Binding a thioredoxin-dependent peroxiredoxin with a minibinder

This site on thioredoxin-dependent peroxiredoxin posed a problem of mixed chemistry. A threonine- and proline-rich helix tip lay near exposed leucine and tyrosine side chains, with acidic and basic residues around them. A binder had to cover the nonpolar surfaces without leaving polar groups buried and unpaired. All structures and binding effects described here were computed, not measured.

Target sequence: MTNLTEGNKAPDFKTKDQNGKPVSLKDFRGKKVVLYFYPEDDTPTCTIQACNLRDNYSMLTQKGIIVLGVSPDNSKAHKKFEEKYEIPFTLLVDEEKKIIDKYGVWGEKDLYGRKYMGLHRTTFLIDEKGVIKKIFKKPRSKIHTQEILKAWEELQ

Starting binder, 88 residues: ETHSVSYVSDDGLTVYLRAEDGKPIAKIFIFKGDDEGFISEKDKDSVLKLSKPITFTNDGITFVLYRDKDGKLKLKIADDIVTLVKEQ

Structure prediction before any mutation:
């Protein structure tokens, strides 16, 4: 579980997207950002989450909201995932888990009492000044855009 | 081309099997809810047939995917056993 809280400044980072283009969190000052972390491209739950965001993407962009997805997959895997599901938003490369570690979303998980390490699916809503306004520690993949839009509306 | 099938337990554990044309291996994903926790790669024919037990260990946890004497698909997770039903 992340130790970040609402009101913290979102940790800065610089990486590449699915096309190899450099991306920094600072590039998005002046815009609302949805930064979401998911375990792996082209798995069932990650696909449901990405497709929910895709299906509602025009509404997000009309509201000036930027969507950035982060997983430890490389650019080529991200590009395949994007093309397979027609994902319209940015997928960020974090092969070494540097962004994942900064956001504290790598940690202990449990399956039937057995402990293992993995990525905790987490979404951060970041305002125009780079401040975390909402953290979804258990995002509901099938309705995730609805959760996001409701949270932004309530934060007005 | 990709082929996949899902099996689920009544408490929400999923075993997802994925194979690609022209590749000799297939992937086994084991997860519950939004936790996509365990992946293994096994011989494609073994995964597609499911006629013999498939054993693997990740992070010290041993998994056995097998059919019982009644043909029911089971997943053993260390000492726990769950029954799996094919998802449409």

In the starting model, binder Tyr16, Phe29 and Phe31 covered target Thr43 and Pro44, while binder Leu13, Phe38 and Ile77 met target Leu111, Tyr112 and Tyr116. An acidic binder loop, Asp34 to Glu36, faced target Lys109 and Arg121. Each design was made by mutating the incumbent, the best binder so far. Residues below are the binder's unless marked as the target's.

1. Checked in silico, Glu36Asp + Val82Leu looked like an upgrade. The shorter Asp36 gave up glutamate's bonds to target Thr43, Thr45 and Arg121, instead resting on target Pro39 and pairing with target Lys109. On its strand, Leu82 packed against target Tyr112, which valine had only grazed, and elsewhere Glu20 gained a salt bridge to target Lys84. The added packing may have helped, but neither mutation was tested alone. Both were carried forward.

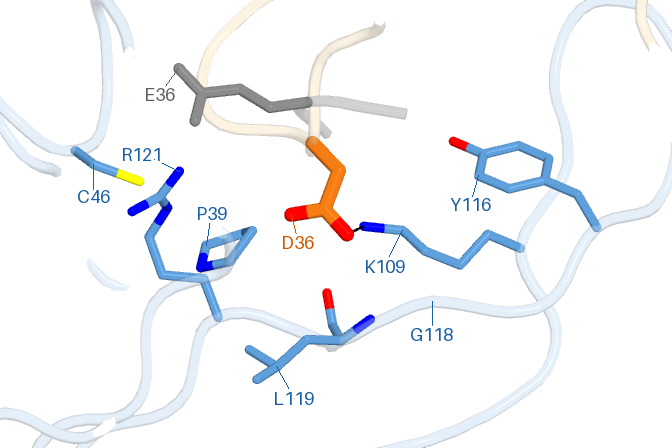
Glu36Asp is shown with the old side chain in gray, the new in orange, and target residues including Pro39, Lys109 and Arg121 in blue. Dashes in these pictures mark polar contacts in a single prediction; a bond that most other predictions lack is treated as absent in the text.

2. With Phe29Tyr + Asp80Tyr in place, predicted binding fell sharply. Tyr29 kept the strand's contacts with target Thr43 and Pro44, and Tyr80 settled against target Tyr112, but Ile39 lost touch with target Thr43. An awkwardly placed hydroxyl or extra bulk may have been costly. The incumbent stayed.

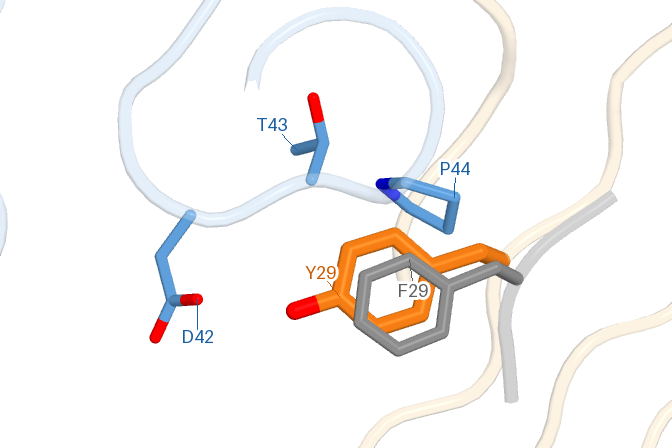
Phe29Tyr is shown with target Asp42, Thr43 and Pro44.

3. Glu20Leu + Asp79Glu: modelled binding deteriorated versus the incumbent. Leucine at strand position 20 lost the salt bridge to target Lys84 and found no lasting partner, while either acid at loop position 79 only brushed target Arg114. The missing charge pair seemed the likelier cause, and neither mutation was kept.

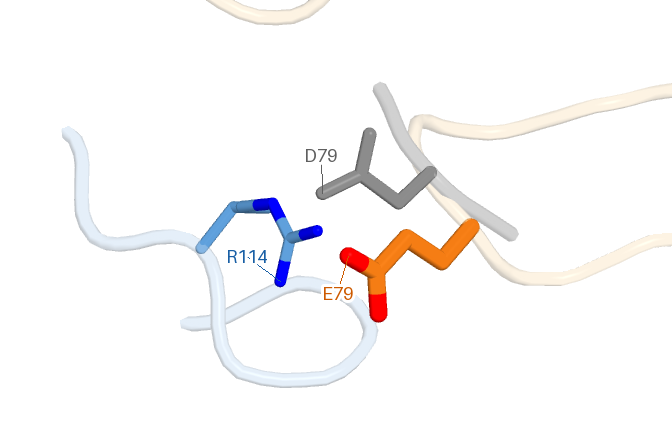
Asp79Glu is shown with target Arg114.

4. The Asp11Tyr + Asp59Ala variant was predicted to bind far worse and was dropped. Loop residue Asp11 had hydrogen-bonded to target Tyr112 and packed against it, whereas Asp59 had scarcely reached target Tyr116. The variant could not be placed reliably, so disruption around position 11 was only a plausible explanation.

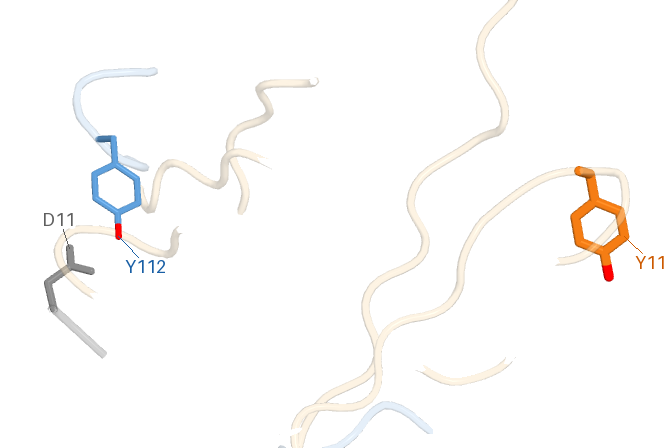
Asp11Tyr is laid onto the earlier design's pose beside target Tyr112.

5. Phe29His + Asp36Trp, modelled against the target, was a large regression from the incumbent. Histidine put a more polar ring where phenylalanine had covered target Thr43 and Pro44, and bulky tryptophan removed the acid paired with target Lys109. Either could have spoiled the fit, but no dependable complex emerged. Both were discarded.

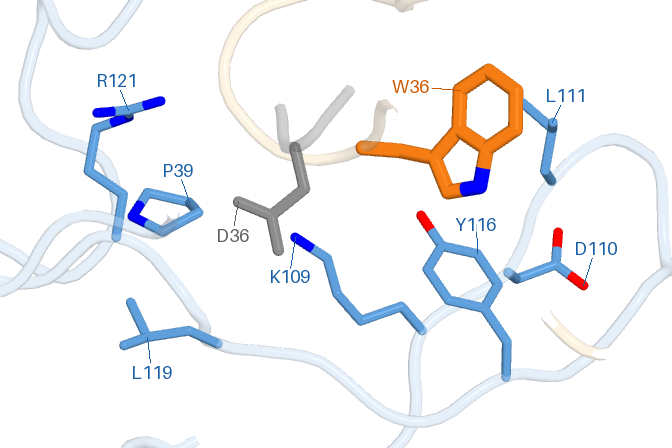
Asp36Trp is laid onto the earlier design's pose near target Pro39, Lys109 and Arg121.

6. Checked computationally, Phe31Ile + Lys32Gly looked like a major downgrade. Phe31 had rested on target Pro44, and Lys32, in the adjoining loop, had lightly touched target Tyr112. Glycine may have loosened that loop, although the variant's position was too uncertain to read new contacts. The incumbent was retained.

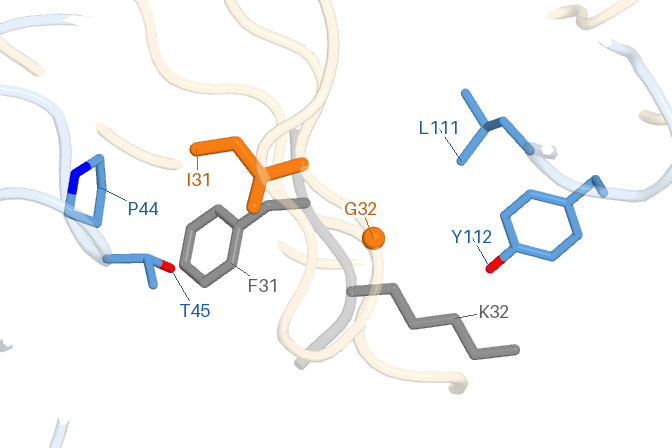
Phe31Ile + Lys32Gly is shown with target Pro44, Thr45, Leu111 and Tyr112.

7. With Phe29Ile + Ile61Val in place, expected binding dropped steeply. Both strand residues became smaller: Ile29 kept target Thr43 but lost target Pro44, and Val61 kept target Arg114 but lost target Tyr116. Arg18 gained a salt bridge to target Glu40, while Glu20 lost its own to target Lys84. Thinner nonpolar coverage probably contributed, and the pair was set aside.

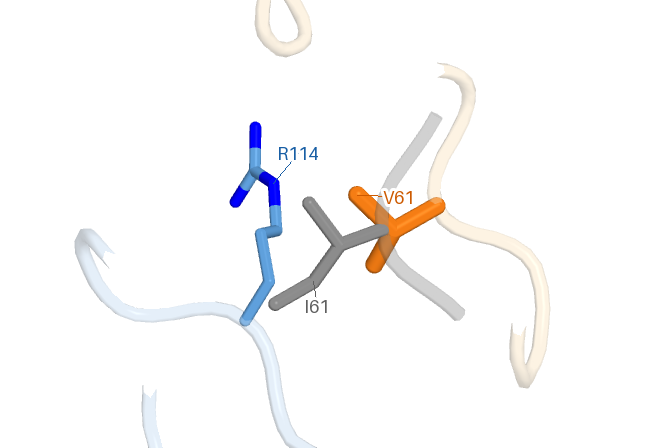
Ile61Val is shown by target Arg114, with the old binder laid onto the new pose.

8. Phe38Ala + Ile77Met: computed binding deteriorated greatly versus the incumbent, which stayed. Loop residue Phe38 had covered target Leu111 and Tyr116, and strand residue Ile77 had met target Leu111 and Tyr112. No trustworthy arrangement was found for the variant. Removing a ring and introducing a more flexible chain may have undermined this hydrophobic patch.

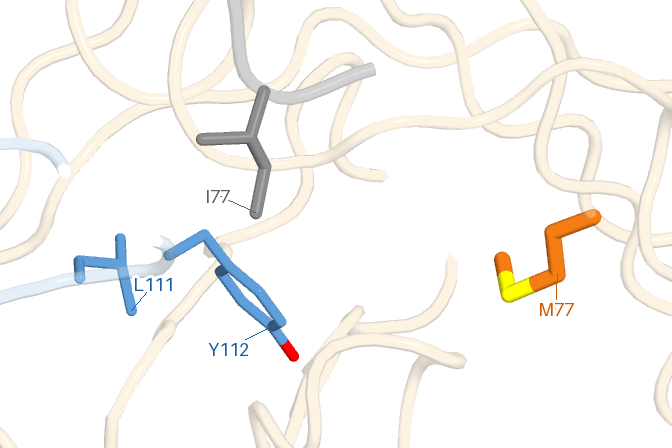
Ile77Met is laid onto the earlier design's pose beside target Leu111 and Tyr112.

9. For the Arg18Asp + Asp36Glu variant, the interface was predicted to bind worse. Glu36 left target Lys109 to pair with target Arg121 and hydrogen-bond to the backbone of target Thr45 and Cys46. On the strand, however, Asp18 lost arginine's salt bridge and backbone hydrogen bond to target Asp42. Reversing the charge near that acid plausibly outweighed the loop's gains, and neither mutation survived.

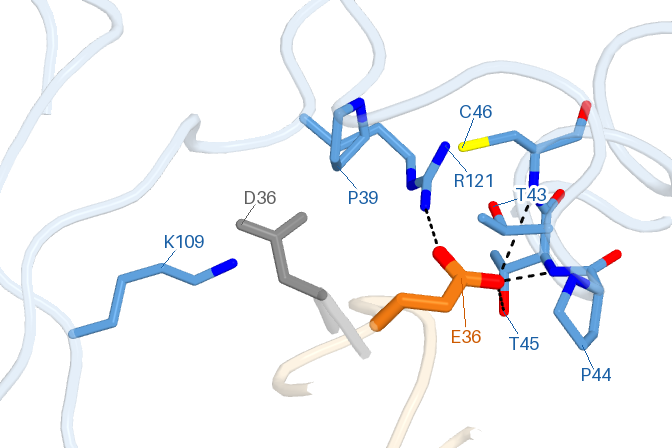
Asp36Glu is shown with target Thr45, Cys46, Lys109 and Arg121.

10. Arg18Met + Phe29Met came out as a severe predicted regression from the incumbent. Met29 still lay against target Thr43 and Pro44, but neutral Met18 hardly reached target Asp42, which now had the like charge of Glu20 nearby. This again suggested that the target acid favored a positive partner, though losing the ring at 29 may also have mattered. The design was dropped.

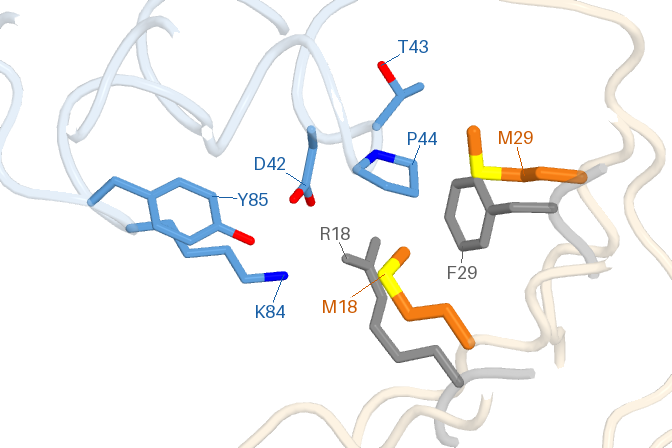
Arg18Met + Phe29Met is shown with target Asp42, Thr43, Pro44 and Lys84.

11. Checked in silico, Phe31Ile + Ile39Ser looked like an upgrade and became the incumbent. Ile31 preserved the contact with target Pro44, while strand residue Ser39 left target Thr43 and only skimmed target Glu40. Asp36 now hydrogen-bonded to the backbone of target Thr45, so the smaller side chains may have let the acidic loop settle onto the helix tip. The result cast suspicion on Lys32Gly in design 6, unless Ser39 compensated for Ile31 here.

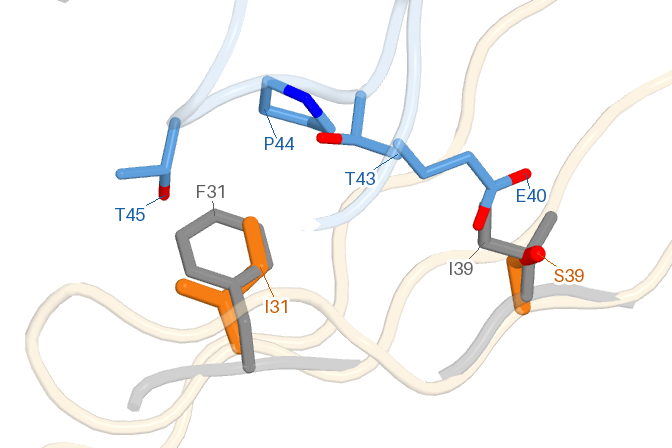
Phe31Ile + Ile39Ser is shown with target Glu40, Thr43, Pro44 and Thr45.

12. With Asp35Thr + Asp36Tyr in place, predicted binding fell heavily. Asp35 had paired with target Lys109, and Asp36 had by now bonded to target Thr43, Thr45 and Arg121. The variant had no well-defined placement, but stripping acids from a loop facing basic residues was a likely cause, perhaps compounded by tyrosine's bulk. Both aspartates stayed.

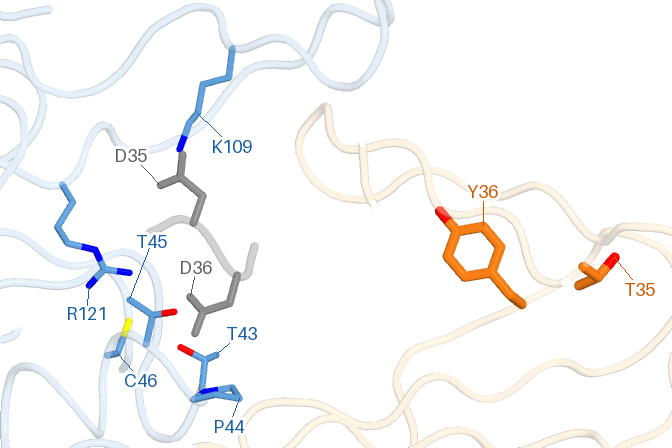
Asp35Thr + Asp36Tyr is laid onto the earlier design's pose near target Thr43, Thr45, Lys109 and Arg121.

13. Arg18Tyr + Asp36Asn: modelled binding deteriorated sharply versus the incumbent. Tyr18 traded the bonds to target Asp42 for a hydrogen bond to target Lys84. Asn36 held on to target Thr43 but lost target Thr45 and Arg121. Neutral hydrogen bonding appeared to be a poor substitute for the charge pairs, and both mutations were rejected.

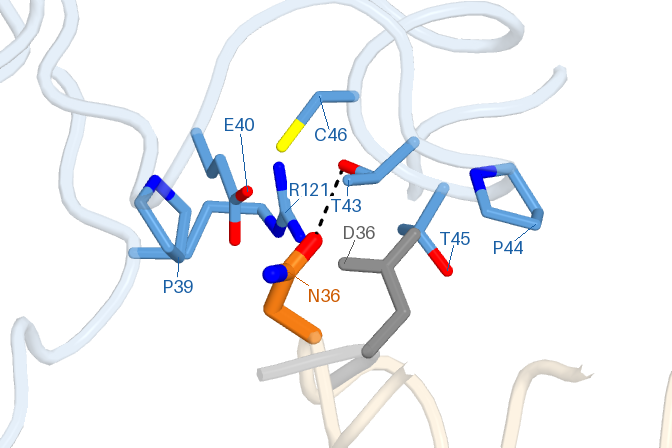
Asp36Asn is shown with target Pro39, Thr43, Thr45 and Arg121.

14. The Lys27Arg + Asp34Thr variant was computed to bind far worse and was not kept. Strand residue Arg27 formed a salt bridge with target Glu40, where lysine had merely brushed target Asp42. Thr34 retained the hydrogen bond from its backbone to target Arg121. These contacts did not explain the loss.

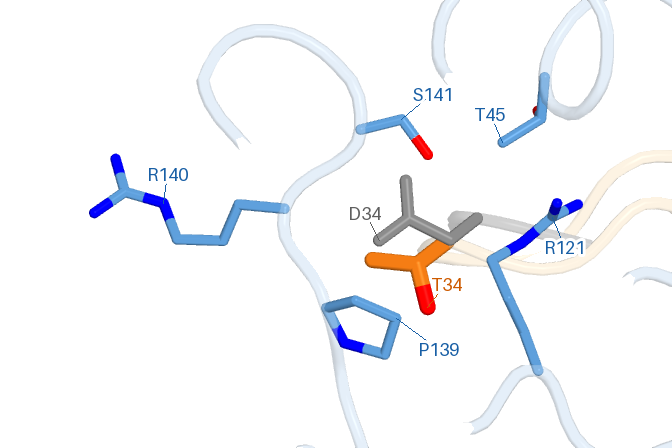
Asp34Thr is shown with target Thr45, Arg121, Arg140 and Ser141.

15. Ala78Asp + Asp80Val, modelled against the target, was an improvement on the incumbent and replaced it. Loop residue Asp78 took over the salt bridge to target Arg114 from position 80, where valine, well suited to a strand, now packed against target Tyr112. Lys32 also closed onto that ring. The mutations seemed to cooperate, preserving a charge pair while adding nonpolar contact.

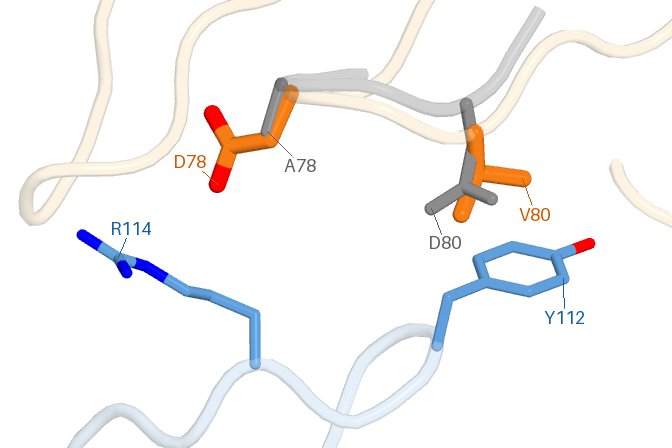
Ala78Asp + Asp80Val is shown with target Tyr112 and Arg114.

16. Checked computationally, Leu13Arg + Ile61Trp looked like a large downgrade. Both strand positions added contacts, Arg13 hydrogen-bonding to target Tyr112 and Trp61 reaching target Leu111. Yet the binder shifted, and Arg18 exchanged its salt bridge with target Asp42 for one with target Glu40. The larger side chains may have forced a poorer overall fit. The incumbent stood.

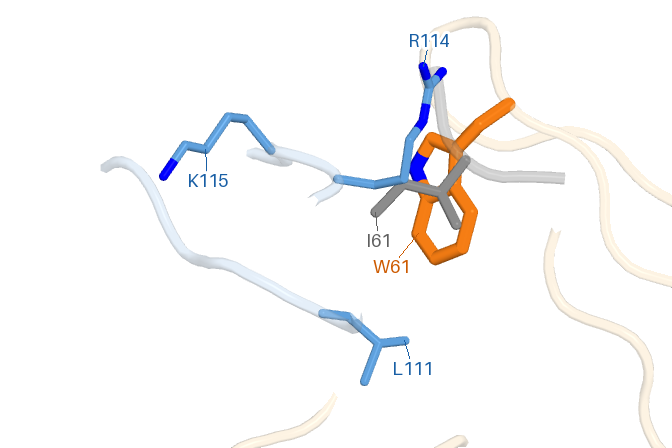
Ile61Trp is shown by target Leu111, Arg114 and Lys115, with the old binder laid onto the new pose.

17. With Phe63Tyr + Ile77Leu in place, expected binding fell far below the incumbent's. Both strand residues still touched target Leu111, and Leu77 also kept target Tyr112, so the contacts offered no explanation. A buried hydroxyl or altered branching remained possible causes. Neither mutation was adopted.

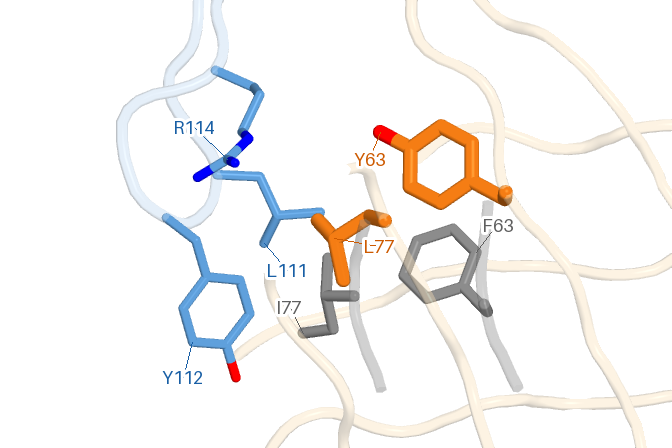
Phe63Tyr + Ile77Leu is shown with target Leu111, Tyr112 and Arg114.

18. Phe29Tyr + Asp78Asn: predicted binding deteriorated versus the incumbent, and the pair was dropped. Tyr29 again covered target Thr43 and Pro44, while Asn78 touched target Arg114 without the salt bridge. The lost charge was a reasonable suspect, but so was the tyrosine shared with design 2.

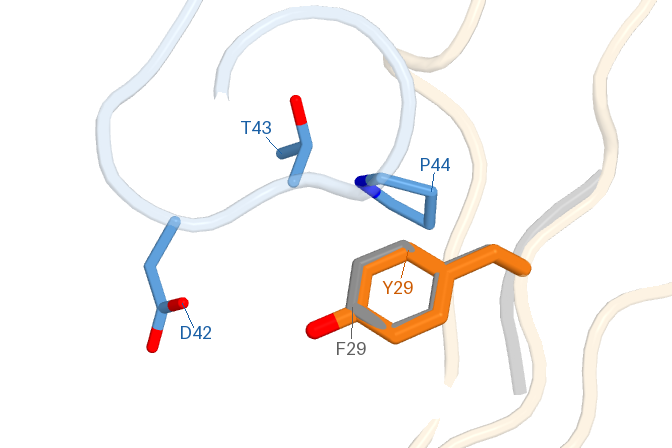
Phe29Tyr is shown beside target Asp42, Thr43 and Pro44.

Design 15 was the best overall and was predicted to bind far better than the start. It carried Phe31Ile + Glu36Asp + Ile39Ser + Ala78Asp + Asp80Val + Val82Leu.

Final sequence: ETHSVSYVSDDGLTVYLRAEDGKPIAKIFIIKGDDDGFSSEKDKDSVLKLSKPITFTNDGITFVLYRDKDGKLKLKIDDVILTLVKEQ

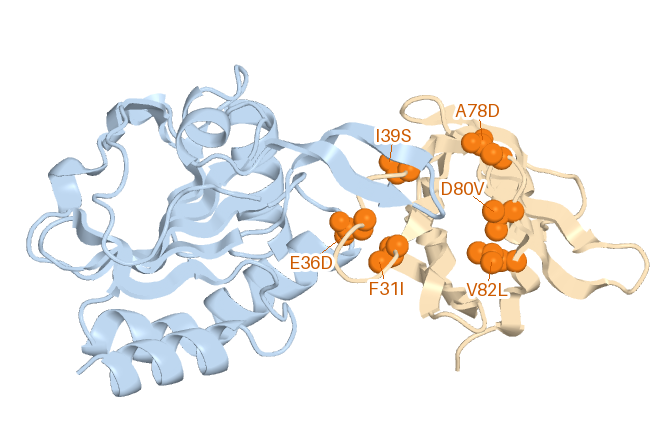
The whole final complex is shown with the target in pale blue, the binder in pale orange, and side chains that differ from the start as orange spheres.

The predictions favored matched charges around closely fitted nonpolar patches, although paired mutations left each position's role an inference. The preferred binder offered acids at 35, 36 and 78 to target Lys109, Arg121 and Arg114, respectively, with Asp36 also hydrogen-bonding to target Thr43 and Thr45. Arg18 paired with target Asp42, and Glu20 with target Lys84.

For packing, the models favored Phe29 and a hydrophobic residue at 31, alongside Tyr16, over target Pro44. Phe38, Phe63 and Ile77 covered target Leu111, and Ile61 lay against target Arg114. Aliphatic side chains at 13, 77, 80 and 82 surrounded target Tyr112, joined by Lys32 and a hydrogen bond from Asp11.

The predictions argued against neutralizing the paired charges, putting large aromatics at 11, 36, 61 or 80, and cutting back the side chains at 32 or 38. Every design that replaced Phe29 fared worse, and even conservative changes at 27 and 34, or at 63 and 77, came with large predicted losses despite retained contacts.